Mutating a nanobody against a (2Fe-2S)-binding protein

The target is a (2Fe-2S)-binding protein from a Planctomycetota bacterium, or possibly one domain of it: MADTGPTLRFRDVCIPQKAGEDVLSQLLLAGAPIQYLCMGGTCGTCRVRVLRGQEHLNEVAPGERHWFPDTTGEVRLACQAICKGTGDVVVEQSLKPTRQSKAV

The starting nanobody is: QVQLQESGGGLVQAGGSLRLSCAASGSIPSDSSWGWYRQAPGKQRELVAAISHRGITVYANSVKGRFTISRDNAANTVYLQMNSLKPEDTAVYYCNVRQLSRYGLLEDYWGQGTQVTVSS

Predicted structure:
């Protein structure tokens, strides 16, 4: 039976959402090649662009505003972005991480 | 250069327990993340559990409540406690360390794997 509930998509990976679960965990467990390190919102490695469905994610957390002070939800940390289960979500990630500027 | 050595695999009856260990030799940044993956014959390698340097964990749904990942930073070691084992847990289990290089690139290091076989 085809799943009629909302989906979470990252590139060619498309999975049924689990409401209340974060974007990173769901994609990792589906085998998506999403980049992460800390899983706790402090490193910025799991940065994603939300191409569709930002209104179906939880409110941007204060810790995320450290990285994206002006975001309206179009850029999130995947480990902090929680699916509400209210509609499809499509995210994308840059191939190159942006943390190098702080390592110098 | 990081080298990883898994231990603790073996043959166990269904319902039994095993504890896997993975020790790293060489220098590992304190902000590294560890993971356990497994690969059954004819299948792709899949994530079983991951733990960040802050102790945040992710578990595959098939192992939630049965497996526990933990880390000992002083010993540069990660563990996987596997309880209530099932025949479908049979696989080669691999340890992974993920870190950022000094140039900001994500790097993954892998162990050689340890066989876990669960008989019915």
């Amino acid at each position: 039976m085809a799943d009629t509930g909302p989906t979470l998509r990252f590139r060619d990976v498309c999975i049924p959402q689990k409401a209340g679960e974060d974007v990173l965990s769901q994609l990792l467990l589906a085998g998506a090649p999403i980049q992460y390190l800390c899983m706790g919102g402090t490193c910025g490695t799991c940065r994603v662009r939300v191409l569709r469905g930002q209104e179906h994610l939880n409110e941007v957390a204060p810790g995320e505003r450290h990285w994206f002070p002006d975001t309206t939800g179009e850029v999130r940390l995947a480990c902090q972005a929680i699916c509400k289960g209210t509609g499809d979500v499509v995210v994308e990630q840059s191939l190159k991480p942006t943390r190098q500027s702080k390592a110098v | 250069q990081v080298q990883l050595q898994e231990s603790g695999g073996g043959l166990v009856q269904a319902g039994g327990s095993l504890r896997l260990s993975c020790a790293a030799s060489g220098s590992i940044p304190s902000d590294s993340s560890w993971g356990w993956y497994r690969q059954a014959p004819g299948k792709q390698r899949e994530l079983v559990a991951a733990i960040s340097h802050r102790g945040i964990t992710v578990y595959a749904n098939s192992v939630k409540g049965r497996f526990t990942i933990s880390r000992d930073n002083a010993a540069n070691t990660v563990y996987l406690q596997m309880n209530s084992l099932k025949p479908e847990d049979t696989a080669v289990y691999y340890c992974n360390v993920r870190q950022l290089s000094r140039y900001g690139l994500l790097e993954d290091y892998w162990g050689q794997g340890t066989q876990v076989t669960v008989s019915s």

The site on the target comprises helix residues S25, L28 and L29, together with loop residues that include Q35 to M39, T45 and the tail from K96 to V104. Numbering is sequential along each chain, with no antibody scheme applied. Nothing here is assayed: all structures and effects on binding are model predictions. Each round mutates the baseline, the best design so far.

Round 1 introduces V58L+Y59M in CDR2, and predicted affinity rises. Valine 58 meets only the target's L29, whereas the longer leucine also reaches S25 and L28. Either residue at 59 just grazes the target, so fuller coverage of the hydrophobic helix is the likelier cause. This variant becomes the baseline.

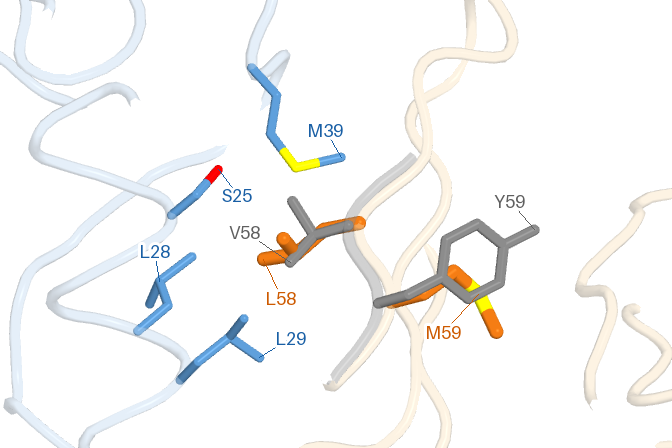
V58L+Y59M near target S25, L28, L29 and M39, with old side chains gray, new ones orange and target residues blue. Only one of the repeated predictions is pictured each time, with dashes for its possible hydrogen bonds; the text goes by what most predictions agree on, which may be fewer bonds.

In round 2, A50L+L100M is predicted to bind more tightly. Alanine 50 in CDR2 hardly reaches the target's Y36 and M39, but leucine lies against both, plausibly filling a nonpolar gap. In CDR3, methionine 100 simply inherits the contact with target K96. Both mutations are kept.

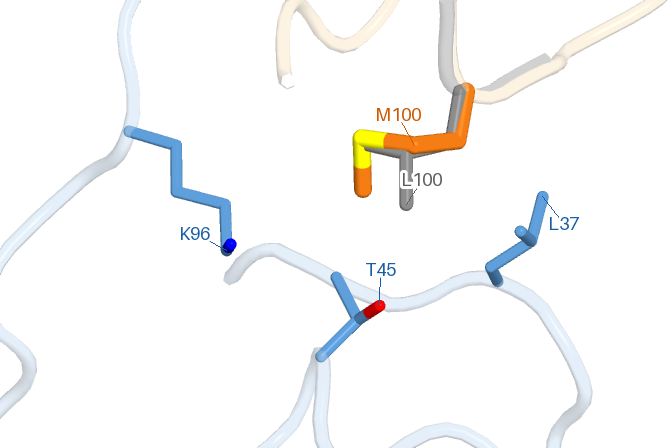
L100M with target L37, T45 and K96.

Round 3 tries L58I+D108N, and the predicted effect is negative. Isoleucine 58 trades target L28 for M39. In CDR3, asparagine 108 keeps the backbone pairing with target R99 and S101 but loses aspartate's hydrogen bond to Q100. Either change could be responsible, and the baseline stands.

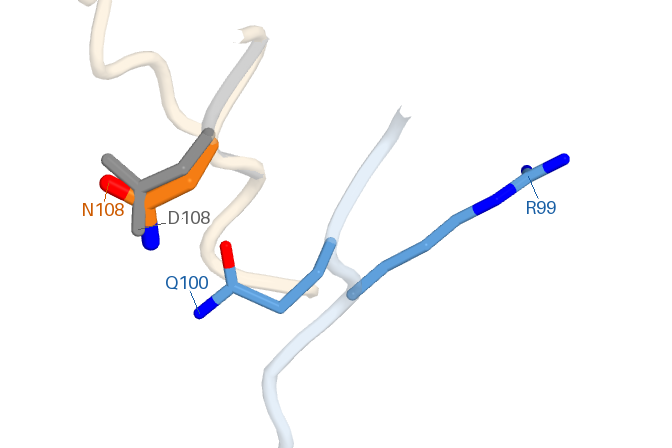
D108N beside target R99 and Q100.

With S52A+I56W+L106F in round 4, predicted affinity falls sharply. Alanine 52 lacks the hydroxyl that bonds to the backbone of target C38, and tryptophan 56 finds no partner beyond M39. Phenylalanine 106 still meets target Q35 and T45 but loses the backbone bonds to P97 and R99, suggesting that its bulk disturbs the pairing with the tail. None is kept.

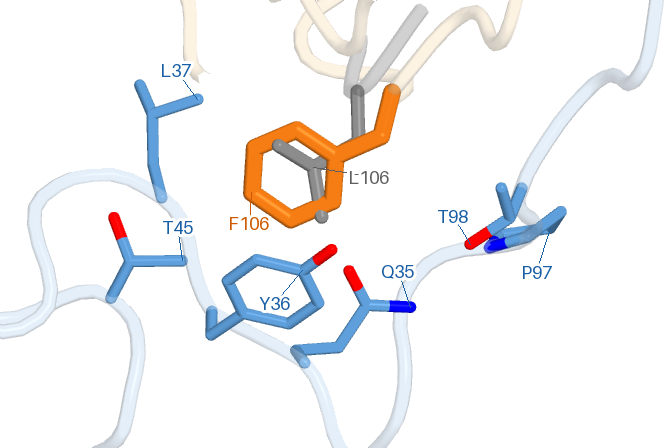
L106F among target Q35, Y36, L37, T45, P97 and T98.

Round 5, D31E+L105F, is predicted to be neutral. Either acid at 31 in CDR1 only brushes target L37, and phenylalanine 105 rests on target P97 and R99 just as leucine does. The larger side chains find no new partners, and the baseline is unchanged.

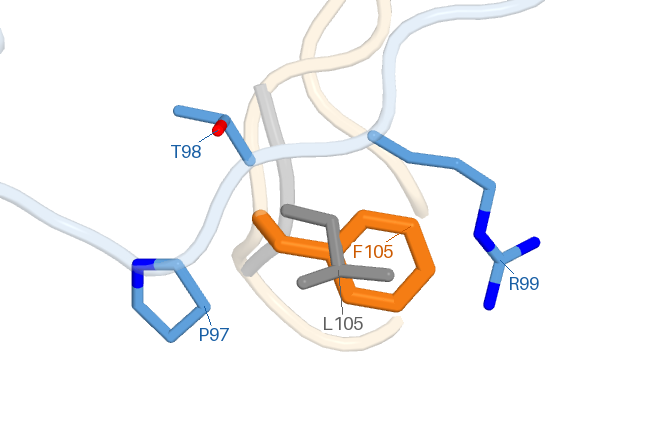
L105F with target P97, T98 and R99.

The combination P29S+M59Y+E107W in round 6 is predicted to be beneficial. Binder position 29 makes no lasting contact, and the restored tyrosine 59 stays peripheral. Glutamate 107 gives up its salt bridge with target R99, while tryptophan lies against both R99 and Q100. Binder L106 and D108 also gain target T98, although CDR3 loses contacts with K96 and P97. A broad ring covering the tail's long side chains may outweigh the charge pair. All three mutations enter the baseline.

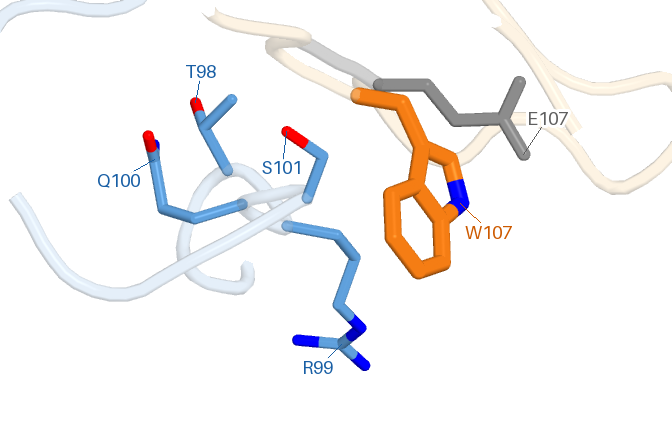
E107W alongside target T98, R99, Q100 and S101.

Round 7 makes L50A+Y109M, which is predicted to bind much more weakly. Alanine 50 withdraws from target Y36 and M39, and methionine 109 loses tyrosine's contact with target S101. The bond from binder D108 to target Q100 also disappears. Two parts of the interface appear to loosen together, and the variant is dropped.

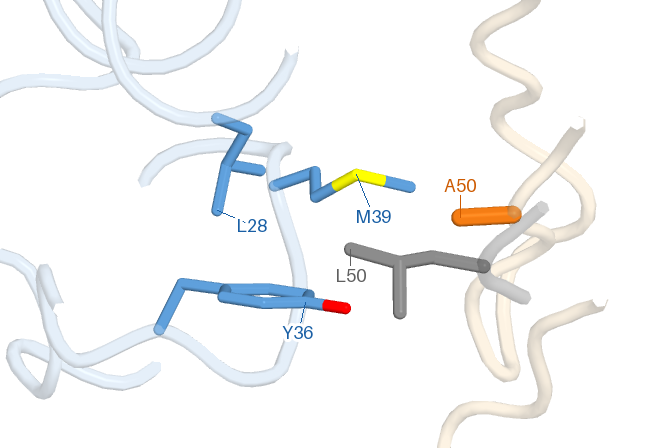
L50A near target L28, Y36 and M39.

For L50R+L105I+Y109L in round 8, the predicted effect is strongly negative. No reliable binding arrangement emerges, so new contacts cannot be read. Arginine would bring a charge to the nonpolar spot beside target Y36 and M39, but replacing the tyrosine against S101 may also matter. The baseline holds.

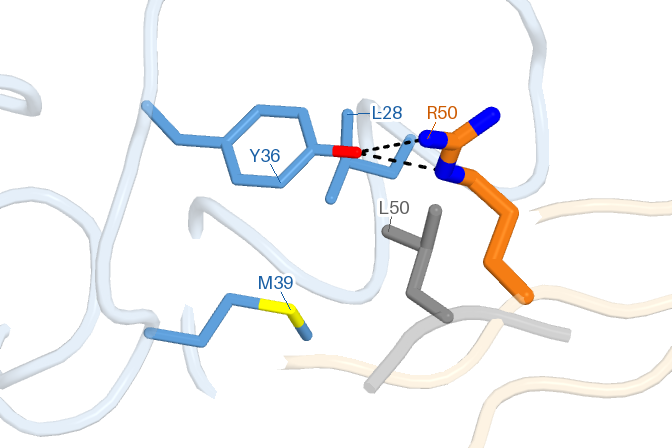
L50R with target L28, Y36 and M39.

Round 9 tests L50F+D108L, and predicted affinity drops steeply, again without a trustworthy model of the complex. Leucine 108 cannot make aspartate's side-chain hydrogen bond to target Q100, and phenylalanine 50 may suit leucine's space poorly. Neither is adopted.

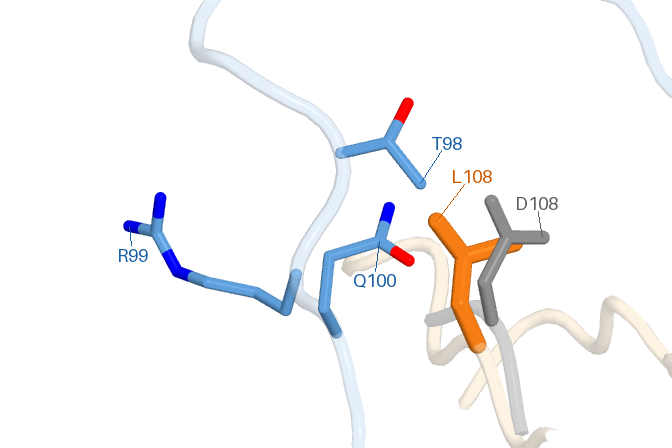
D108L laid onto the baseline's pose, with target T98, R99 and Q100.

In round 10, S33E+L105A+L106P is predicted to be strongly deleterious. Glutamate 33 in CDR1 presses against target L37 and C38, while binder S52 loses its hold on C38, perhaps through crowding. Alanine 105 sheds an already faint contact. Proline 106 retains target Q35, T45 and the backbone bond to R99, but loses T98. The set is discarded.

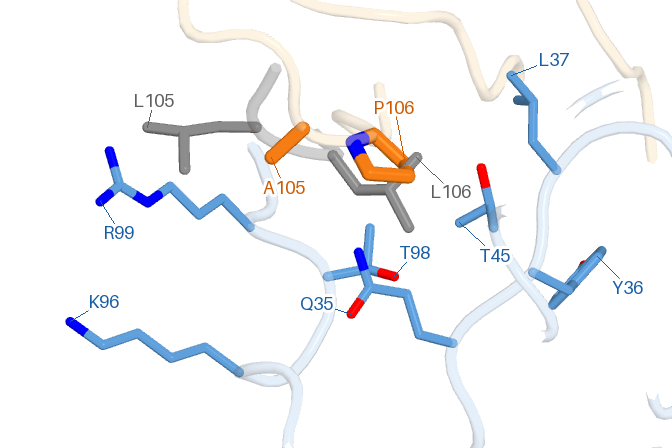
L106P+L105A among target Q35, Y36, L37, T45, K96, T98 and R99.

Round 11 pairs L50W+Y109F, and predicted affinity falls a long way. The variant cannot be placed on the target with confidence. Position 109 loses only a hydroxyl, so an oversized tryptophan against target Y36 and M39 is the more natural suspect, though it is not tested alone. Both are rejected.

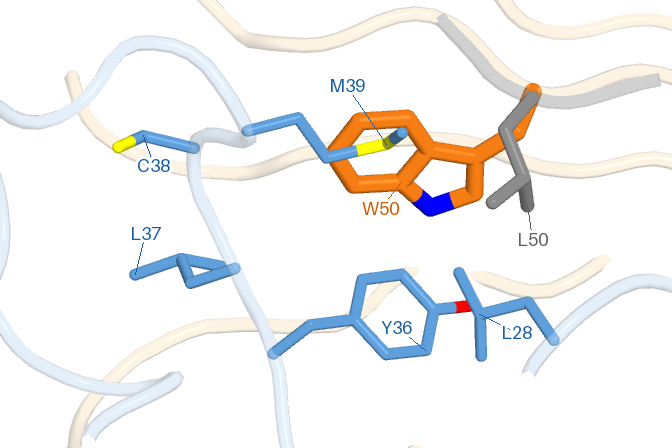
L50W near target L28 and Y36 to M39.

The mutant R54E+R98G of round 12 is predicted to bind far more weakly, and its position on the target is uncertain. Arginine 54 is only at the fringe of target T42. Arginine 98 in CDR3, however, bonds to the backbone of target Y36 and lies along Y36 and L37. Glycine removes that whole side chain, probably the greater loss. The baseline stays.

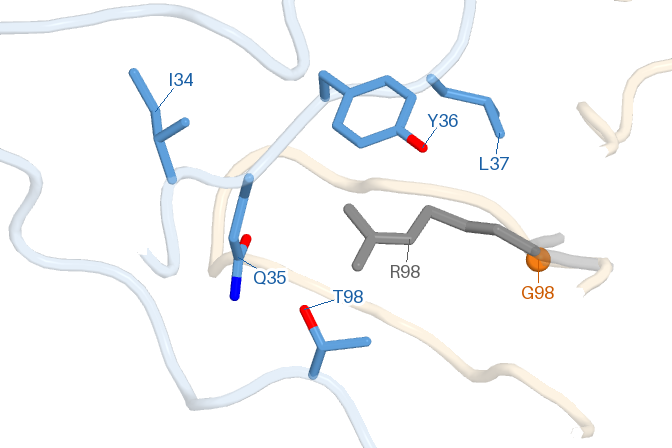
R98G laid onto the baseline's pose, with target I34 to L37 and T98.

Round 13, S33F+I56N, has a large negative predicted effect and yields no dependable pose. Phenylalanine may not fit where serine 33 skims target Y36 and L37, and polar asparagine replaces the isoleucine resting on target M39. Neither is carried forward.

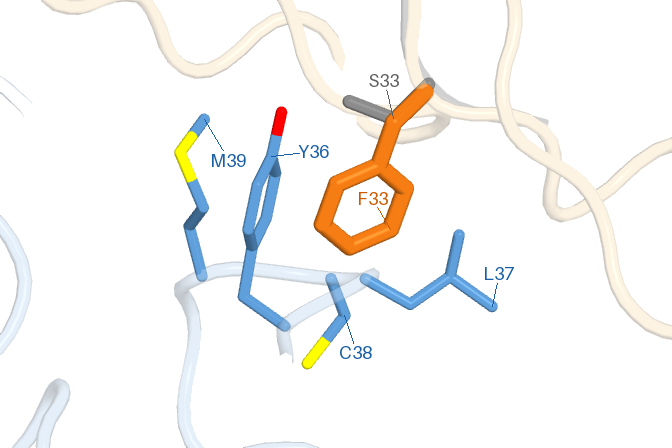
S33F laid onto the baseline's pose, with target Y36 to M39.

With D31E+S33T+L50F in round 14, predicted affinity falls markedly. Threonine 33 bonds to the backbone of target L37, and phenylalanine 50 adds target L28 to Y36 and M39. Yet glutamate 31 slips back from L37, and binder S52 loses its bond to C38. The added contacts may come at the price of fit, and the variant is set aside.

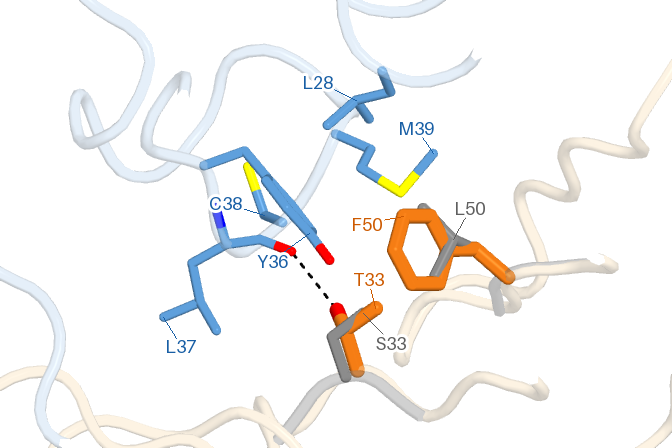
L50F+S33T with target L28 and Y36 to M39.

Round 15 introduces S52M+L58F, predicted to be highly deleterious. Methionine 52 spreads over target Y36, C38 and M39 but cannot make serine's hydrogen bond. Phenylalanine 58 keeps the helix contacts and also reaches M39. Meanwhile binder L50 and I56 lose M39, and binder L47 loses L28, suggesting that the larger residues displace their neighbours. The baseline is retained.

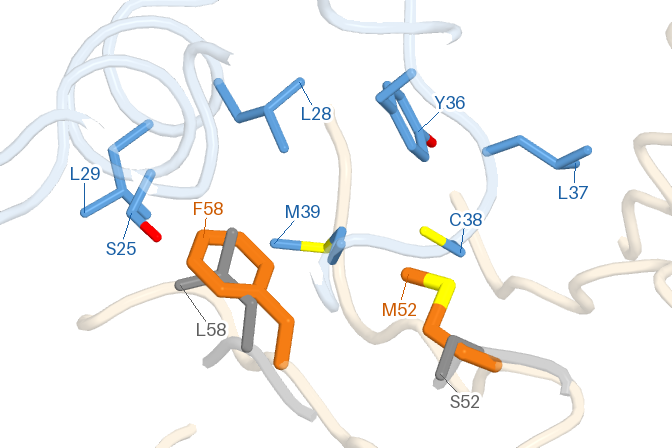
L58F+S52M with target S25, L28, L29 and Y36 to M39.

In round 16, R98Y+M100Y is predicted to bind much more weakly, with no credible arrangement of the complex. Tyrosine 98 is unlikely to reproduce arginine's bond to the target Y36 backbone, and tyrosine 100 adds bulk where methionine scarcely meets target L37 and T45. Neither is kept.

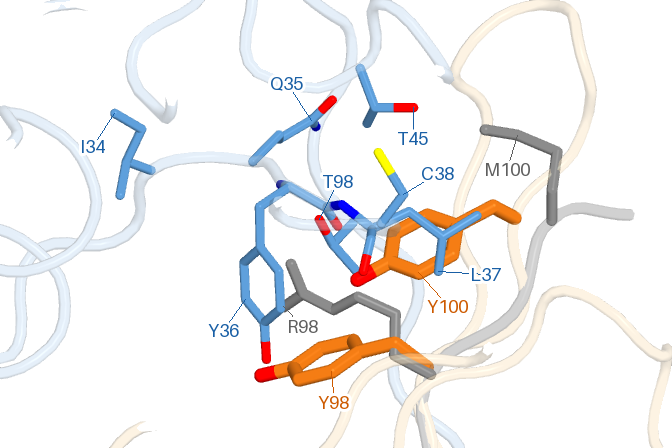
M100Y+R98Y laid onto the baseline's pose, with target I34 to C38, T45 and T98.

The best design is therefore that of round 6, carrying P29S+A50L+V58L+L100M+E107W. Its modelled interface is confident, and its predicted affinity is far above that of the start.

Its sequence is: QVQLQESGGGLVQAGGSLRLSCAASGSISSDSSWGWYRQAPGKQRELVALISHRGITLYANSVKGRFTISRDNAANTVYLQMNSLKPEDTAVYYCNVRQMSRYGLLWDYWGQGTQVTVSS

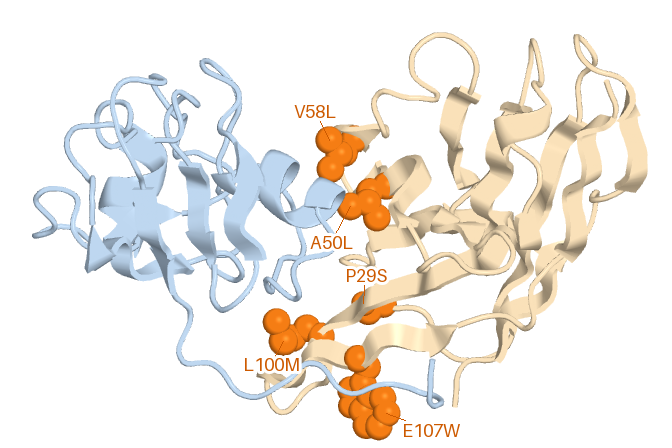
The final complex, target pale blue and binder pale orange, with side chains that differ from the start as orange spheres.

Because mutations always come in groups, individual preferences remain inferences. The predictions favor medium-sized aliphatic residues on the target's hydrophobic patch: binder L47 and L58 on the helix, L50 against Y36 and M39, and I56 on M39. They favor polar partners for the adjoining loop backbone, with binder S52 bonding to C38 and R98 to Y36, and a small serine at binder position 33.

Along the target's tail, the predictions favor backbone pairing supported by binder L106 against Q35, T45 and T98, W107 over R99 and Q100, D108 bonding to Q100, and Y109 on S101. Framework W110 extends this contact to V104. The changes to avoid are shrinking, charging or enlarging leucine 50, adding bulk at 33, 52 or 106, and removing the hydrogen bonds made by 52, 98 and 108. Extra contacts are not favored when they cost these existing ones.